# Fitting a helical minibinder to a sigma-70 factor

A protein surface that mixes greasy patches with charged side chains poses a double problem: a binder must cover the hydrocarbon without stranding the charges away from water. The target here, an RNA polymerase sigma-70 factor from Planctomycetia (possibly just one domain), offered such a site, with leucines and valines lying among lysines, arginines and a glutamate.

Target sequence: MNDSPEADVERFRSKLLAVAYRMLGTAADAEDAVQDAYLRYHQHAAEVQSPEGWLVKTTTRLCLDRLRRAKREEYVGPWLPEPVPETWPGAAAVDRVELAESLSMAFLVLLETLSPVERAAYLLREVFGYEFDEIGDLLDKSPVNVRQITARAKKRLGRKERRFVPRVERADDLATRFFAACQAGDAPAIETLLAEDVTLYSDGGGKTFAAPKPVRGVRKVANLLAVVFRKLQKVGDLTVTLVNGRPGVVFTAGGKAVEVFSFDPVGDTVGSVYVVLNPDKLRRWSAPNGGDVAQSGPWEKKSDGRKTQLREAGRRAD

Starting binder: QDKDDDDDSRSKIIWEWVAEFFKRLIDYANDNDNFDEDFQDELDEFEEDFKRALEEFEERRRRRRR

A model of the two together, with the target as the first chain:
């Protein structure tokens, strides 16, 4: 009698992860919220008439509870979203423009400026296409109130400034040129690709150094990136790969991801650069895979003449 | 073998160096528009110290496995 809905609900996992990740900013928290939602679903399955609606509602409410308990103010330094690889289920199936745009690191950073309720209403309405009365049921608010909350969230996000459909194609070409210039360590080339007011943000989570200030300005950011990429190539592997659905770079050393780089375009230039080196936010990138073709000695540069036996692009990740 | 404590320790050494390196770069970049040769020489010395420390770790590791 109650078998088919229970057997099929796993098909909603990617959508639930997509909602939870955009709400919470990390894959770890999204996975926990979704798992909790499924546990609750199985306890009530016989009573549920609409499994998808019920799971979305439950996941959203669990995310709201988590956000209300979160203490971002106590975080050391910039808090950046956890970057996710293409292989992470919540990053899959970005056929719609709204889903692809809302996955970007830049957009997730903007979502952090919204209150939990504003974030939920905005995401459900503008990204996932729910109607105001459905959202009202989810949030225990009237449809009129949801409309007002959504409008306020849109104003805070500055949506009219985005101009964004043509940017997606240009952003991919820009990313290719940008990371090539970085990998070449070519500061002048990097400068030509940066917006005048470019800012670099780094998130070490307080585990690596005191609260780092953002770095602002074309020359400062270009010089920093050129030096960083030149030095990192000597001690590990820099691999261009998809980060939140867009080209980015993963630095791996000792078989583990140590830093993830991504950026936000502004027109035809790079407006923001995001560097995540908080190890708690890199666990989806350090899956054991066998990217260490060279045996455990490449760091020593085989001081005896063994060069950088560079790990080939370790992102063979399936 | 595979991912034993020695591999984790090596990764930690590398990660700590990268974190300190990045901190020095950020601090310098916030106070200066250009990276002068003296600062680049300091970074080169820091890198050489790191390579030496990593070589010493690998040498001790090889001796223990013998």
């Amino acid at each position: 009698m109650n078998d088919s809905p229970e057997a099929d609900v796993e098909r909603f996992r990617s959508k639930l992860l997509a909602v939870a990740y955009r709400m919470l900013g990390t894959a770890a928290d999204a996975e926990d919220a979704v798992q909790d939602a499924y546990l609750r679903y199985h306890q009530h399955a016989a009573e549920v008439q609409s499994p998808e609606g019920w799971l979305v509602k439950t996941t959203t409410r669990l995310c709201l509870d988590r956000l209300r308990r979160a203490k971002r103010e106590e975080y050391v330094g910039p808090w950046l979203p956890e970057p996710v690889p293409e292989t992470w289920p919540g990053a899959a199936a970005v056929d719609r423009v709204e889903l692809a745009e809302s996955l970007s690191m830049a957009f997730l950073v903007l979502l952090e400026t919204l209150s939990p309720v504003e974030r939920a209403a905005y995401l459900l309405r503008e990204v996932f296409g729910y109607e105001f009365d459905e959202i009202g049921d989810l949030l225990d608010k009237s449809p009129v109130n949801v409309r007002q909350i959504t409008a306020r969230a849109k104003k805070r996000l500055g949506r009219k400034e985005r101009r964004f459909v043509p940017r997606v194609e240009r952003a991919d070409d820009l990313a290719t040129r940008f990371f090539a210039a970085c990998q070449a360590g070519d500061a002048p080339a990097i400068e030509t690709l940066l917006a005048e007011d470019v800012t670099l943000y780094s998130d070490g989570g307080g585990k690596t150094f005191a609260a780092p200030k953002p770095v602002r300005g074309v020359r400062k950011v270009a010089n920093l990136l050129a030096v960083v990429f030149r030095k990192l190539q000597k001690v590990g592997d820099l691999t261009v790969t998809l980060v939140n659905g867009r080209p980015g770079v993963v630095f791996t050393a000792g078989g583990k991801a140590v830093e993830v780089f991504s950026f936000d375009p502004v027109g035809d230039t790079v407006g923001s650069v995001y560097v995540v080196l908080n190890p708690d936010k890199l666990r989806r990138w350090s899956a054991p895979n066998g990217g260490d073709v060279a045996q455990s000695g490449p760091w020593e540069k085989k001081s005896d003449g063994r060069k950088t036996q560079l790990r080939e692009a370790g992102r063979r990740a399936d | 073998q595979d991912k034993d404590d020695d591999d984790d320790s090596r990764s930690k050494i590398i990660w700590e160096w990268v974190a300190e390196f990045f901190k020095r770069l950020i601090d310098y970049a916030n106070d200066n528009d250009n990276f002068d040769e003296d600062f680049q020489d300091e970074l080169d010395e820091f890198e050489e110290d790191f390579k030496r420390a990593l070589e010493e770790f690998e040498e001790r590791r090889r001796r223990r496995r013998r």

The binder's 66 residues formed two helices joined by a loop. Every target residue named below is numbered above 200, so lower numbers belong to the binder. All structures and shifts in binding came from computation, not experiment. Each trial altered the template, meaning the best design so far, and was judged against it.

## Trial 1: Asp22 and Met40

Under aspartate in place of Phe22 and methionine in place of Gln40, predicted affinity for the target went up. Phe22, on the first helix, had nestled among target Ser202, Leu224, Val228, Val275 and Leu277. Aspartate gave up those contacts and put a negative charge near Glu259, which hardly explains a gain.

On the second helix, Gln40 had only grazed Arg230, whereas methionine laid its nonpolar chain against Val227. The binder also shifted, bringing Ile26 onto Leu224 while Trp15, Val18 and Leu25 lost some contact. Neither change could be credited alone, and both entered the template.

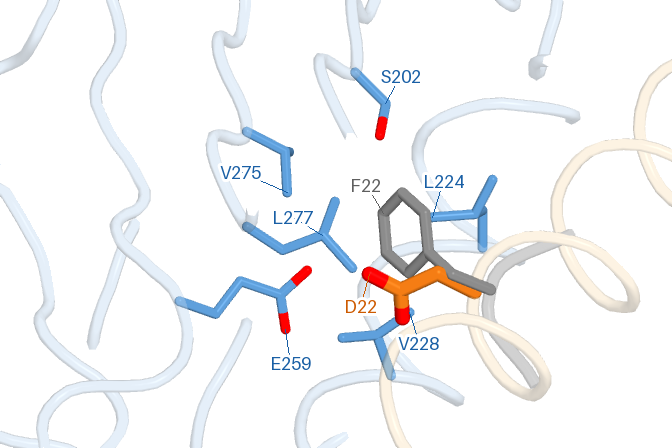
Aspartate in place of Phe22 near target Leu224, Val228 and Glu259, with the old side chain gray, the new one orange and target residues blue. The close-ups each come from a single predicted structure, whose polar contacts are dashed; the description keeps to bonds found in a majority of the models.

## Trial 2: Met1, Arg8 and Leu21

What methionine in place of Gln1, arginine in place of Asp8 and leucine in place of Phe21 did to predicted binding was strengthen it. Positions 1 and 8 had no lasting target contact before or after. The smaller Leu21 lost the ring's contact with Val228 but kept Lys231, while Trp17 reached Lys231 and Leu25 regained Leu224. Less bulk may have let the first helix settle, though this was not tested alone. All three changes were carried forward.

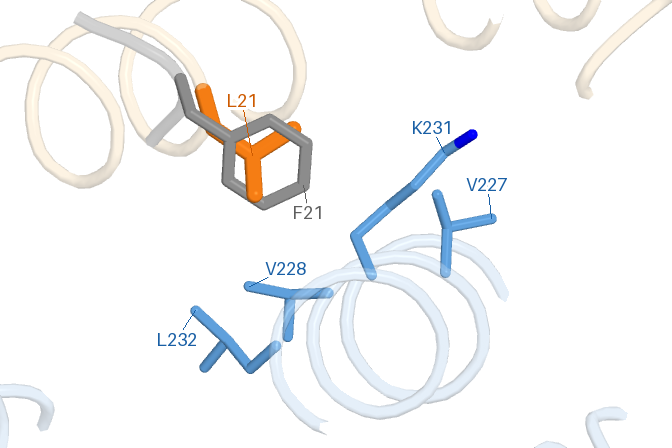
Leucine in place of Phe21, beside target Val228 and Lys231.

## Trial 3: Phe6, Ala11 and Arg23

When the binder received phenylalanine in place of Asp6, alanine in place of Ser11 and arginine in place of Lys23, predicted binding stayed put. Although the pose moved, position 6 remained out of contact, Ala11 rested against Lys256 as serine had, and Arg23 merely brushed Ala210. The template was kept.

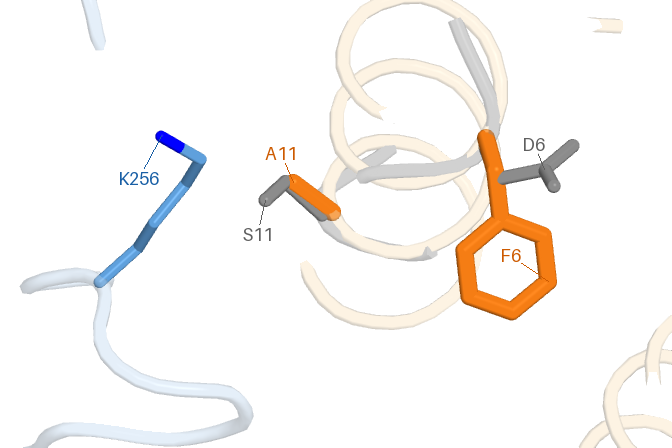
Alanine in place of Ser11 and phenylalanine in place of Asp6, with target Lys256 and the old binder laid onto the new pose.

## Trial 4: Phe22, Glu30 and Trp40

Phenylalanine in place of Asp22, glutamate in place of Asn30 and tryptophan in place of Met40 probably impaired binding severely, by the prediction. Yet the contacts looked attractive. Phe22 lay among Val228, Glu259, Phe261, Val275 and Leu277. Glu30 kept the backbone hydrogen bond to Lys220 and added a salt bridge to Lys213, while Trp40 spanned Val227 and Arg230. The pose shifted, but the contacts did not explain the loss, and the changes were dropped.

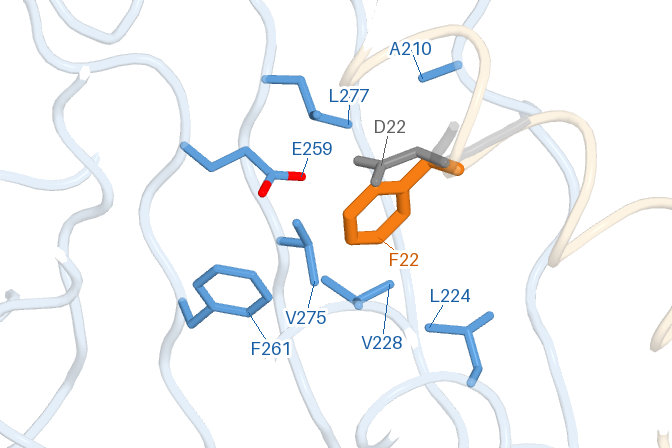
Phenylalanine in place of Asp22, among target Val228, Glu259, Phe261, Val275 and Leu277.

## Trial 5: Glu19, Val26 and Val47

Under glutamate in place of Ala19, valine in place of Ile26 and valine in place of Glu47, computed affinity went down. Position 19 traded Phe209 for Leu277, setting a charge beside hydrocarbon. The shorter Val26 still met Pro212 and Val215 but missed Leu224. Val47 touched Lys231 and Lys234 but could not replace glutamate's salt bridges to them. Any of these may have outweighed the contacts gained elsewhere, and none was kept.

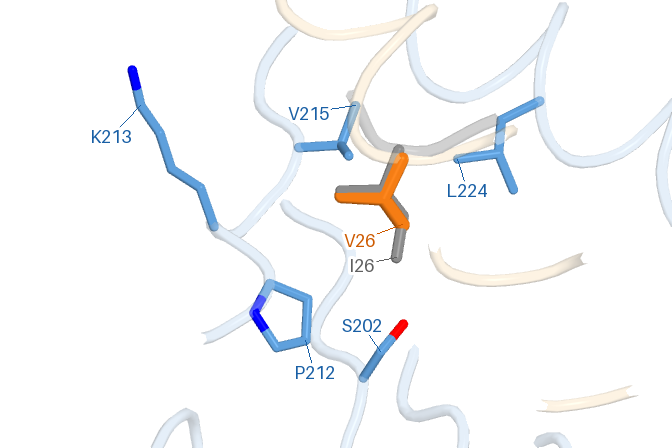
Valine in place of Ile26, near target Pro212, Val215 and Leu224.

## Trial 6: Val17, Gln33 and Gln35

What valine in place of Trp17, glutamine in place of Asp33 and glutamine in place of Phe35 did to modelled binding was weaken it sharply. No reliable bound arrangement emerged. In the template, which was retained, Trp17 covered Lys231 and Val235, Asp33's backbone hydrogen-bonded to Asn223, and Phe35 reached from the loop to Asn223, Leu224 and Val227. Removing two broad aromatic surfaces was a plausible cause.

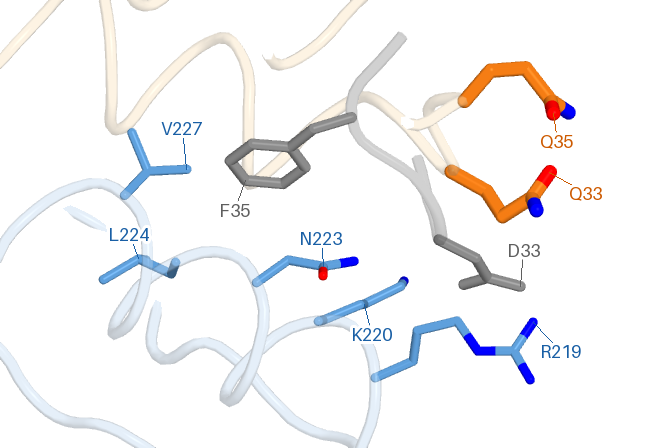
Glutamine in place of Phe35 and Asp33, near target Asn223, Leu224 and Val227, with the variant laid onto the earlier design's pose.

## Trial 7: Gly7 and Ala18

With glycine in place of Asp7 and alanine in place of Val18, expected binding stayed about level. Position 7 remained clear of the target. Val18 had leaned on Leu232 and Val258, whereas alanine only skimmed Val258, Glu259 and Leu277. Trp17 picked up Leu232, perhaps compensating. The template stood.

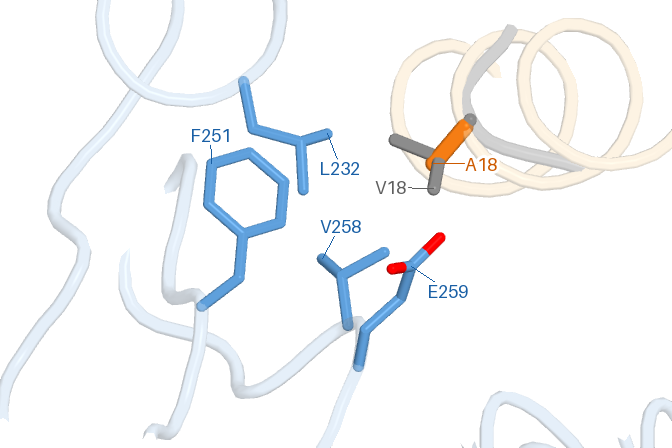
Alanine in place of Val18, near target Leu232 and Val258.

## Trial 8: Tyr8, Ala11 and Asp12

Tyrosine in place of Arg8, alanine in place of Ser11 and aspartate in place of Lys12 probably made no difference to modelled binding. Ala11 again met Lys256, suggesting that serine's hydroxyl was dispensable. Positions 8 and 12 held no steady contact, which may be why even a charge reversal passed unnoticed. Nothing was carried forward.

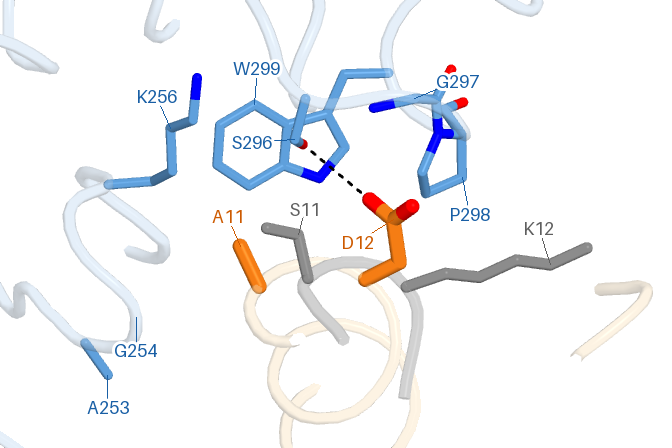
Alanine in place of Ser11 and aspartate in place of Lys12, near target Ala253 and Lys256.

## Trial 9: Phe6 and Arg23

Under phenylalanine in place of Asp6 and arginine in place of Lys23, predicted affinity held steady. Neither position engaged the target consistently before or after, so the new ring had nothing to cover and the positive charge no partner. The template stayed.

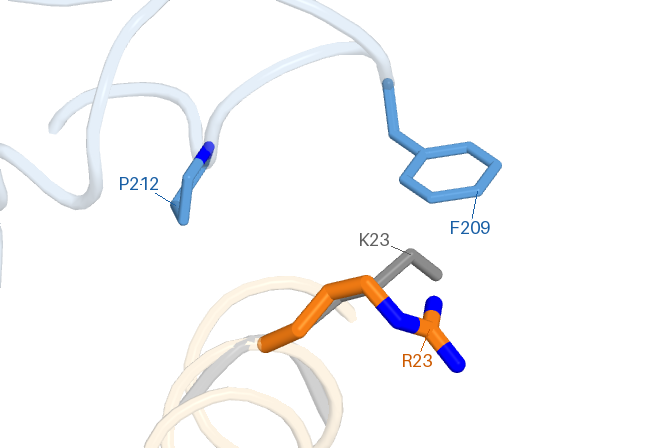
Arginine in place of Lys23, with target Phe209 and Pro212.

## Trial 10: Val16, Arg34 and Ser44

What valine in place of Glu16, arginine in place of Asn34 and serine in place of Asp44 did to computed binding was weaken it. Position 16 stayed off the interface, and position 34 remained at its fringe, near Asn223. The clearest loss was Asp44's salt bridge to Lys231, which neutral serine scarcely reached. That was the likeliest cause, and the variant was set aside.

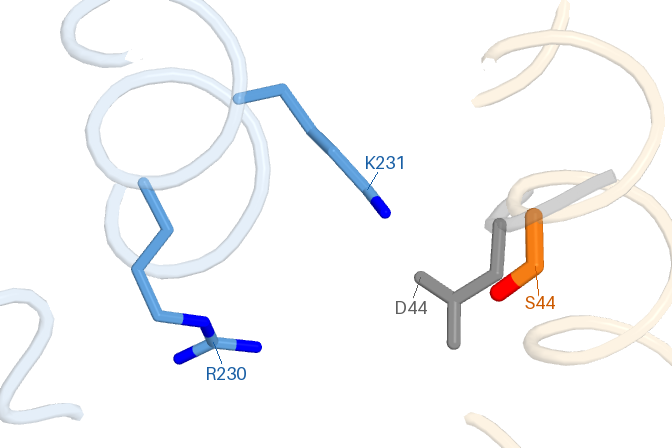
Serine in place of Asp44, near target Arg230 and Lys231.

## Trial 11: Phe30, Tyr35 and Met44

When the binder took phenylalanine in place of Asn30, tyrosine in place of Phe35 and methionine in place of Asp44, predicted binding fell steeply. The complex could not be modelled with confidence. Methionine removed the charge that had paired with Lys231, tyrosine added a hydroxyl to the ring that had faced Leu224 and Val227, and Phe30 added bulk where the backbone had bonded to Lys220. Their effects could not be separated, and all were discarded.

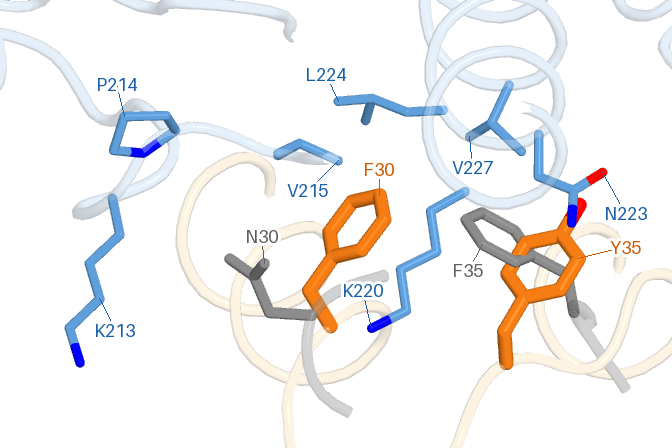
Phenylalanine in place of Asn30 and tyrosine in place of Phe35, with target Lys220, Leu224 and Val227.

## Trial 12: Gly19 and Ala40

Glycine in place of Ala19 and alanine in place of Met40 probably impaired binding in the model. Ala19's methyl group had rested on Phe209, which glycine hardly touched, and Ala40 fell short of Val227. Glu20 gained contact with Phe209, but apparently too little to compensate. Glycine also tends to loosen helices. The template was unchanged.

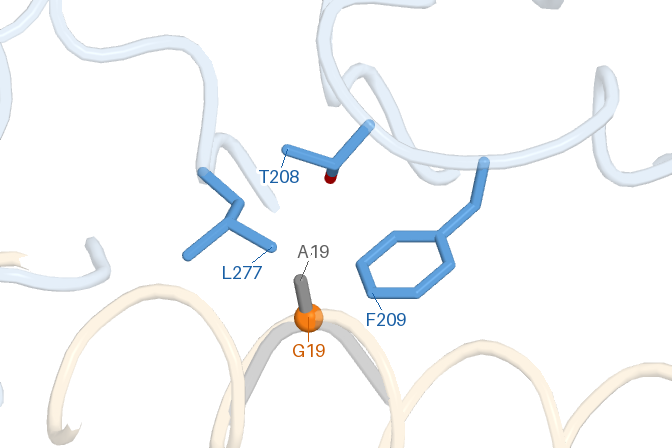
Glycine in place of Ala19, near target Phe209 and Leu277.

## Trial 13: His32 and Asp64

Under histidine in place of Asn32 and aspartate in place of Arg64, modelled affinity held steady. Both side chains tried at loop position 32 only grazed Lys220, and position 64, at the end of the second helix, stayed out of contact. Neither change was adopted.

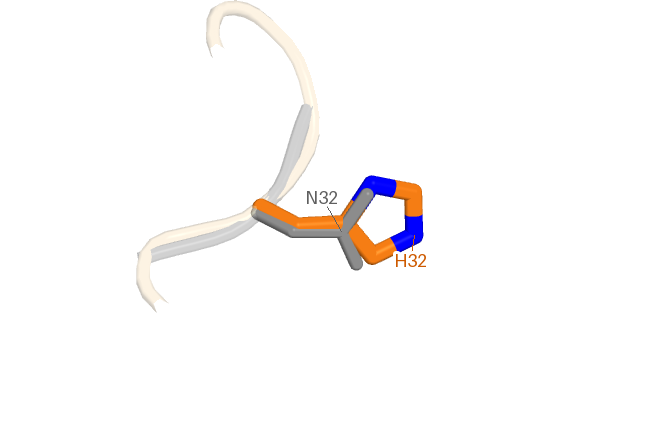
Histidine in place of Asn32, with no target residue close enough to be drawn.

## Trial 14: Asn15, Phe25 and Glu44

What asparagine in place of Trp15, phenylalanine in place of Leu25 and glutamate in place of Asp44 did to predicted binding was weaken it greatly. No dependable pose was found. Trp15 had lain against Lys207 and Pro279 and hydrogen-bonded to the backbone of Leu277, a combination that small asparagine was unlikely to reproduce. Phe25 may have crowded the space Leu25 filled against Leu224, Val227 and Val228. Glu44 preserved the charge but lengthened its reach. None was retained.

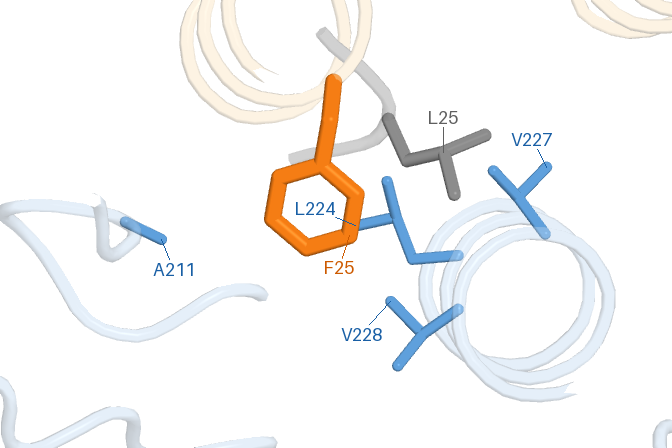
Phenylalanine in place of Leu25, with target Leu224, Val227 and Val228.

## Trial 15: Ala11 and Val14

Given alanine in place of Ser11 and valine in place of Ile14, the binder's expected affinity stayed put. Ala11 kept Lys256, while Val14 kept Ala253 and also met Val258, so a smaller branched side chain seemed sufficient. Lys23 reached Ala210 and Asn34 hydrogen-bonded to Arg219, with no net benefit. The template remained.

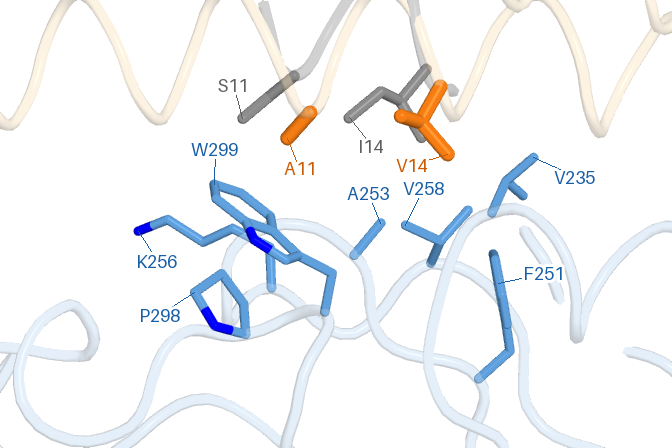
Valine in place of Ile14 and alanine in place of Ser11, near target Ala253, Lys256 and Val258.

## Trial 16: Leu33 and Val50

Leucine in place of Asp33 and valine in place of Phe50 probably left computed binding as it was. Leu33 preserved the backbone hydrogen bond to Asn223 and lay along Arg219 and Lys220, whose long side chains offer hydrocarbon as well as charge. Val50 largely lost the ring's contact with Val235. Gains and losses may have cancelled, and the template was kept.

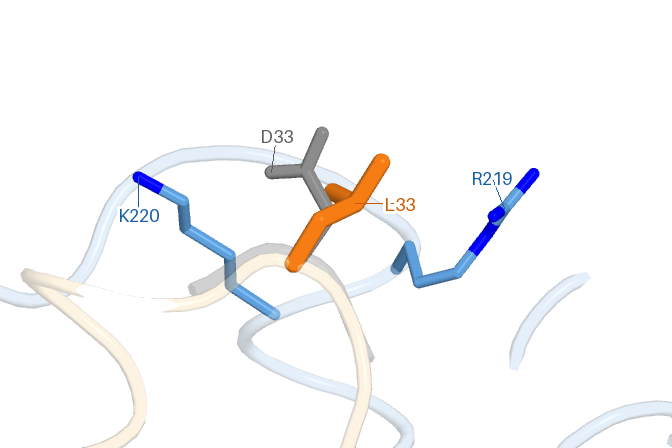
Leucine in place of Asp33, beside target Arg219 and Lys220.

## Trial 17: Gly11, Asn22 and Phe43

Under glycine in place of Ser11, asparagine in place of Asp22 and phenylalanine in place of Leu43, predicted affinity dropped sharply. Asn22 exchanged the like-charge pairing with Glu259 for a hydrogen bond and touched Leu277, while Phe43 pressed against Lys231, which leucine had only skimmed. Gly11 lost Lys256 and may have destabilized the helix, but the contacts did not account for so large a fall. The changes were dropped.

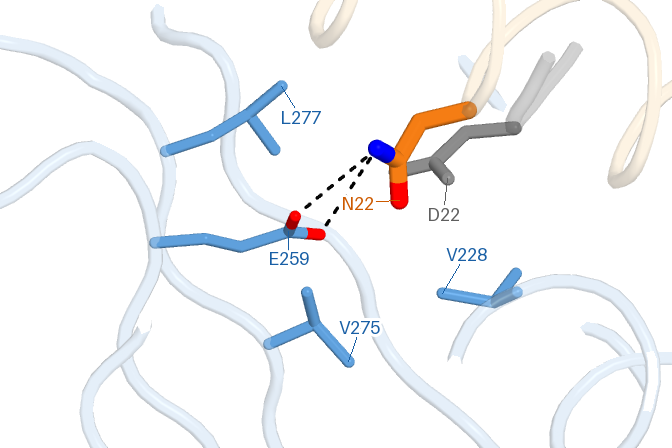
Asparagine in place of Asp22, near target Glu259 and Leu277.

## The resulting design

The best design was the template from trial 2, carrying Met1, Arg8, Leu21, Asp22 and Met40. It was predicted to bind far better than the starting binder, with a confidently modelled interface.

Final binder: MDKDDDDRSRSKIIWEWVAELDKRLIDYANDNDNFDEDFMDELDEFEEDFKRALEEFEERRRRRRR

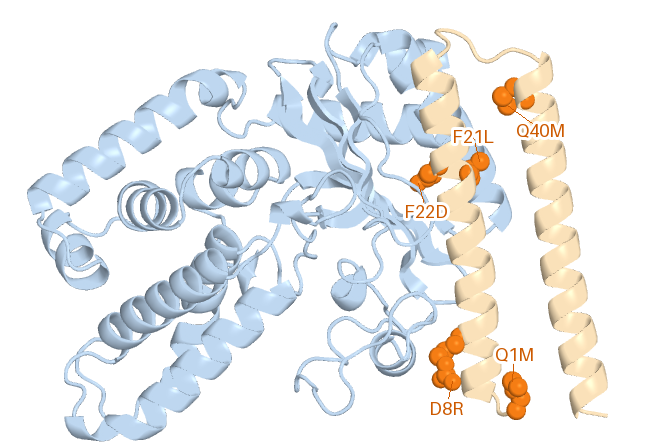
The whole final complex, with the target pale blue, the binder pale orange and side chains that differ from the start as orange spheres.

## What this target wants

The predictions favored a nonpolar face on the binder's first helix: tryptophans at 15 and 17, alanine at 19 against target Phe209, and aliphatic side chains at 21, 25 and 26 along Lys231 and the Leu224, Val227 and Val228 patch. Phe35 and Met40 extended that cover, while Asp44 and Glu47 supplied negative charge for Lys231 and Lys234. Aspartate at 22 was favored despite nearby Glu259: both variants that replaced it fared far worse, though each carried other changes.

Positions 14, 18, 33 and 50 tolerated the nonpolar replacements tried, position 11 accepted alanine, and changes away from the interface generally did little. The predictions argued against stripping the aromatics at 15, 17 and 35, adding bulk at 25, removing the acids at 44 and 47, or putting glycine at 11 or 19. Because changes came in groups, these cautions remain inferences, and a richer set of contacts did not by itself mean stronger predicted binding.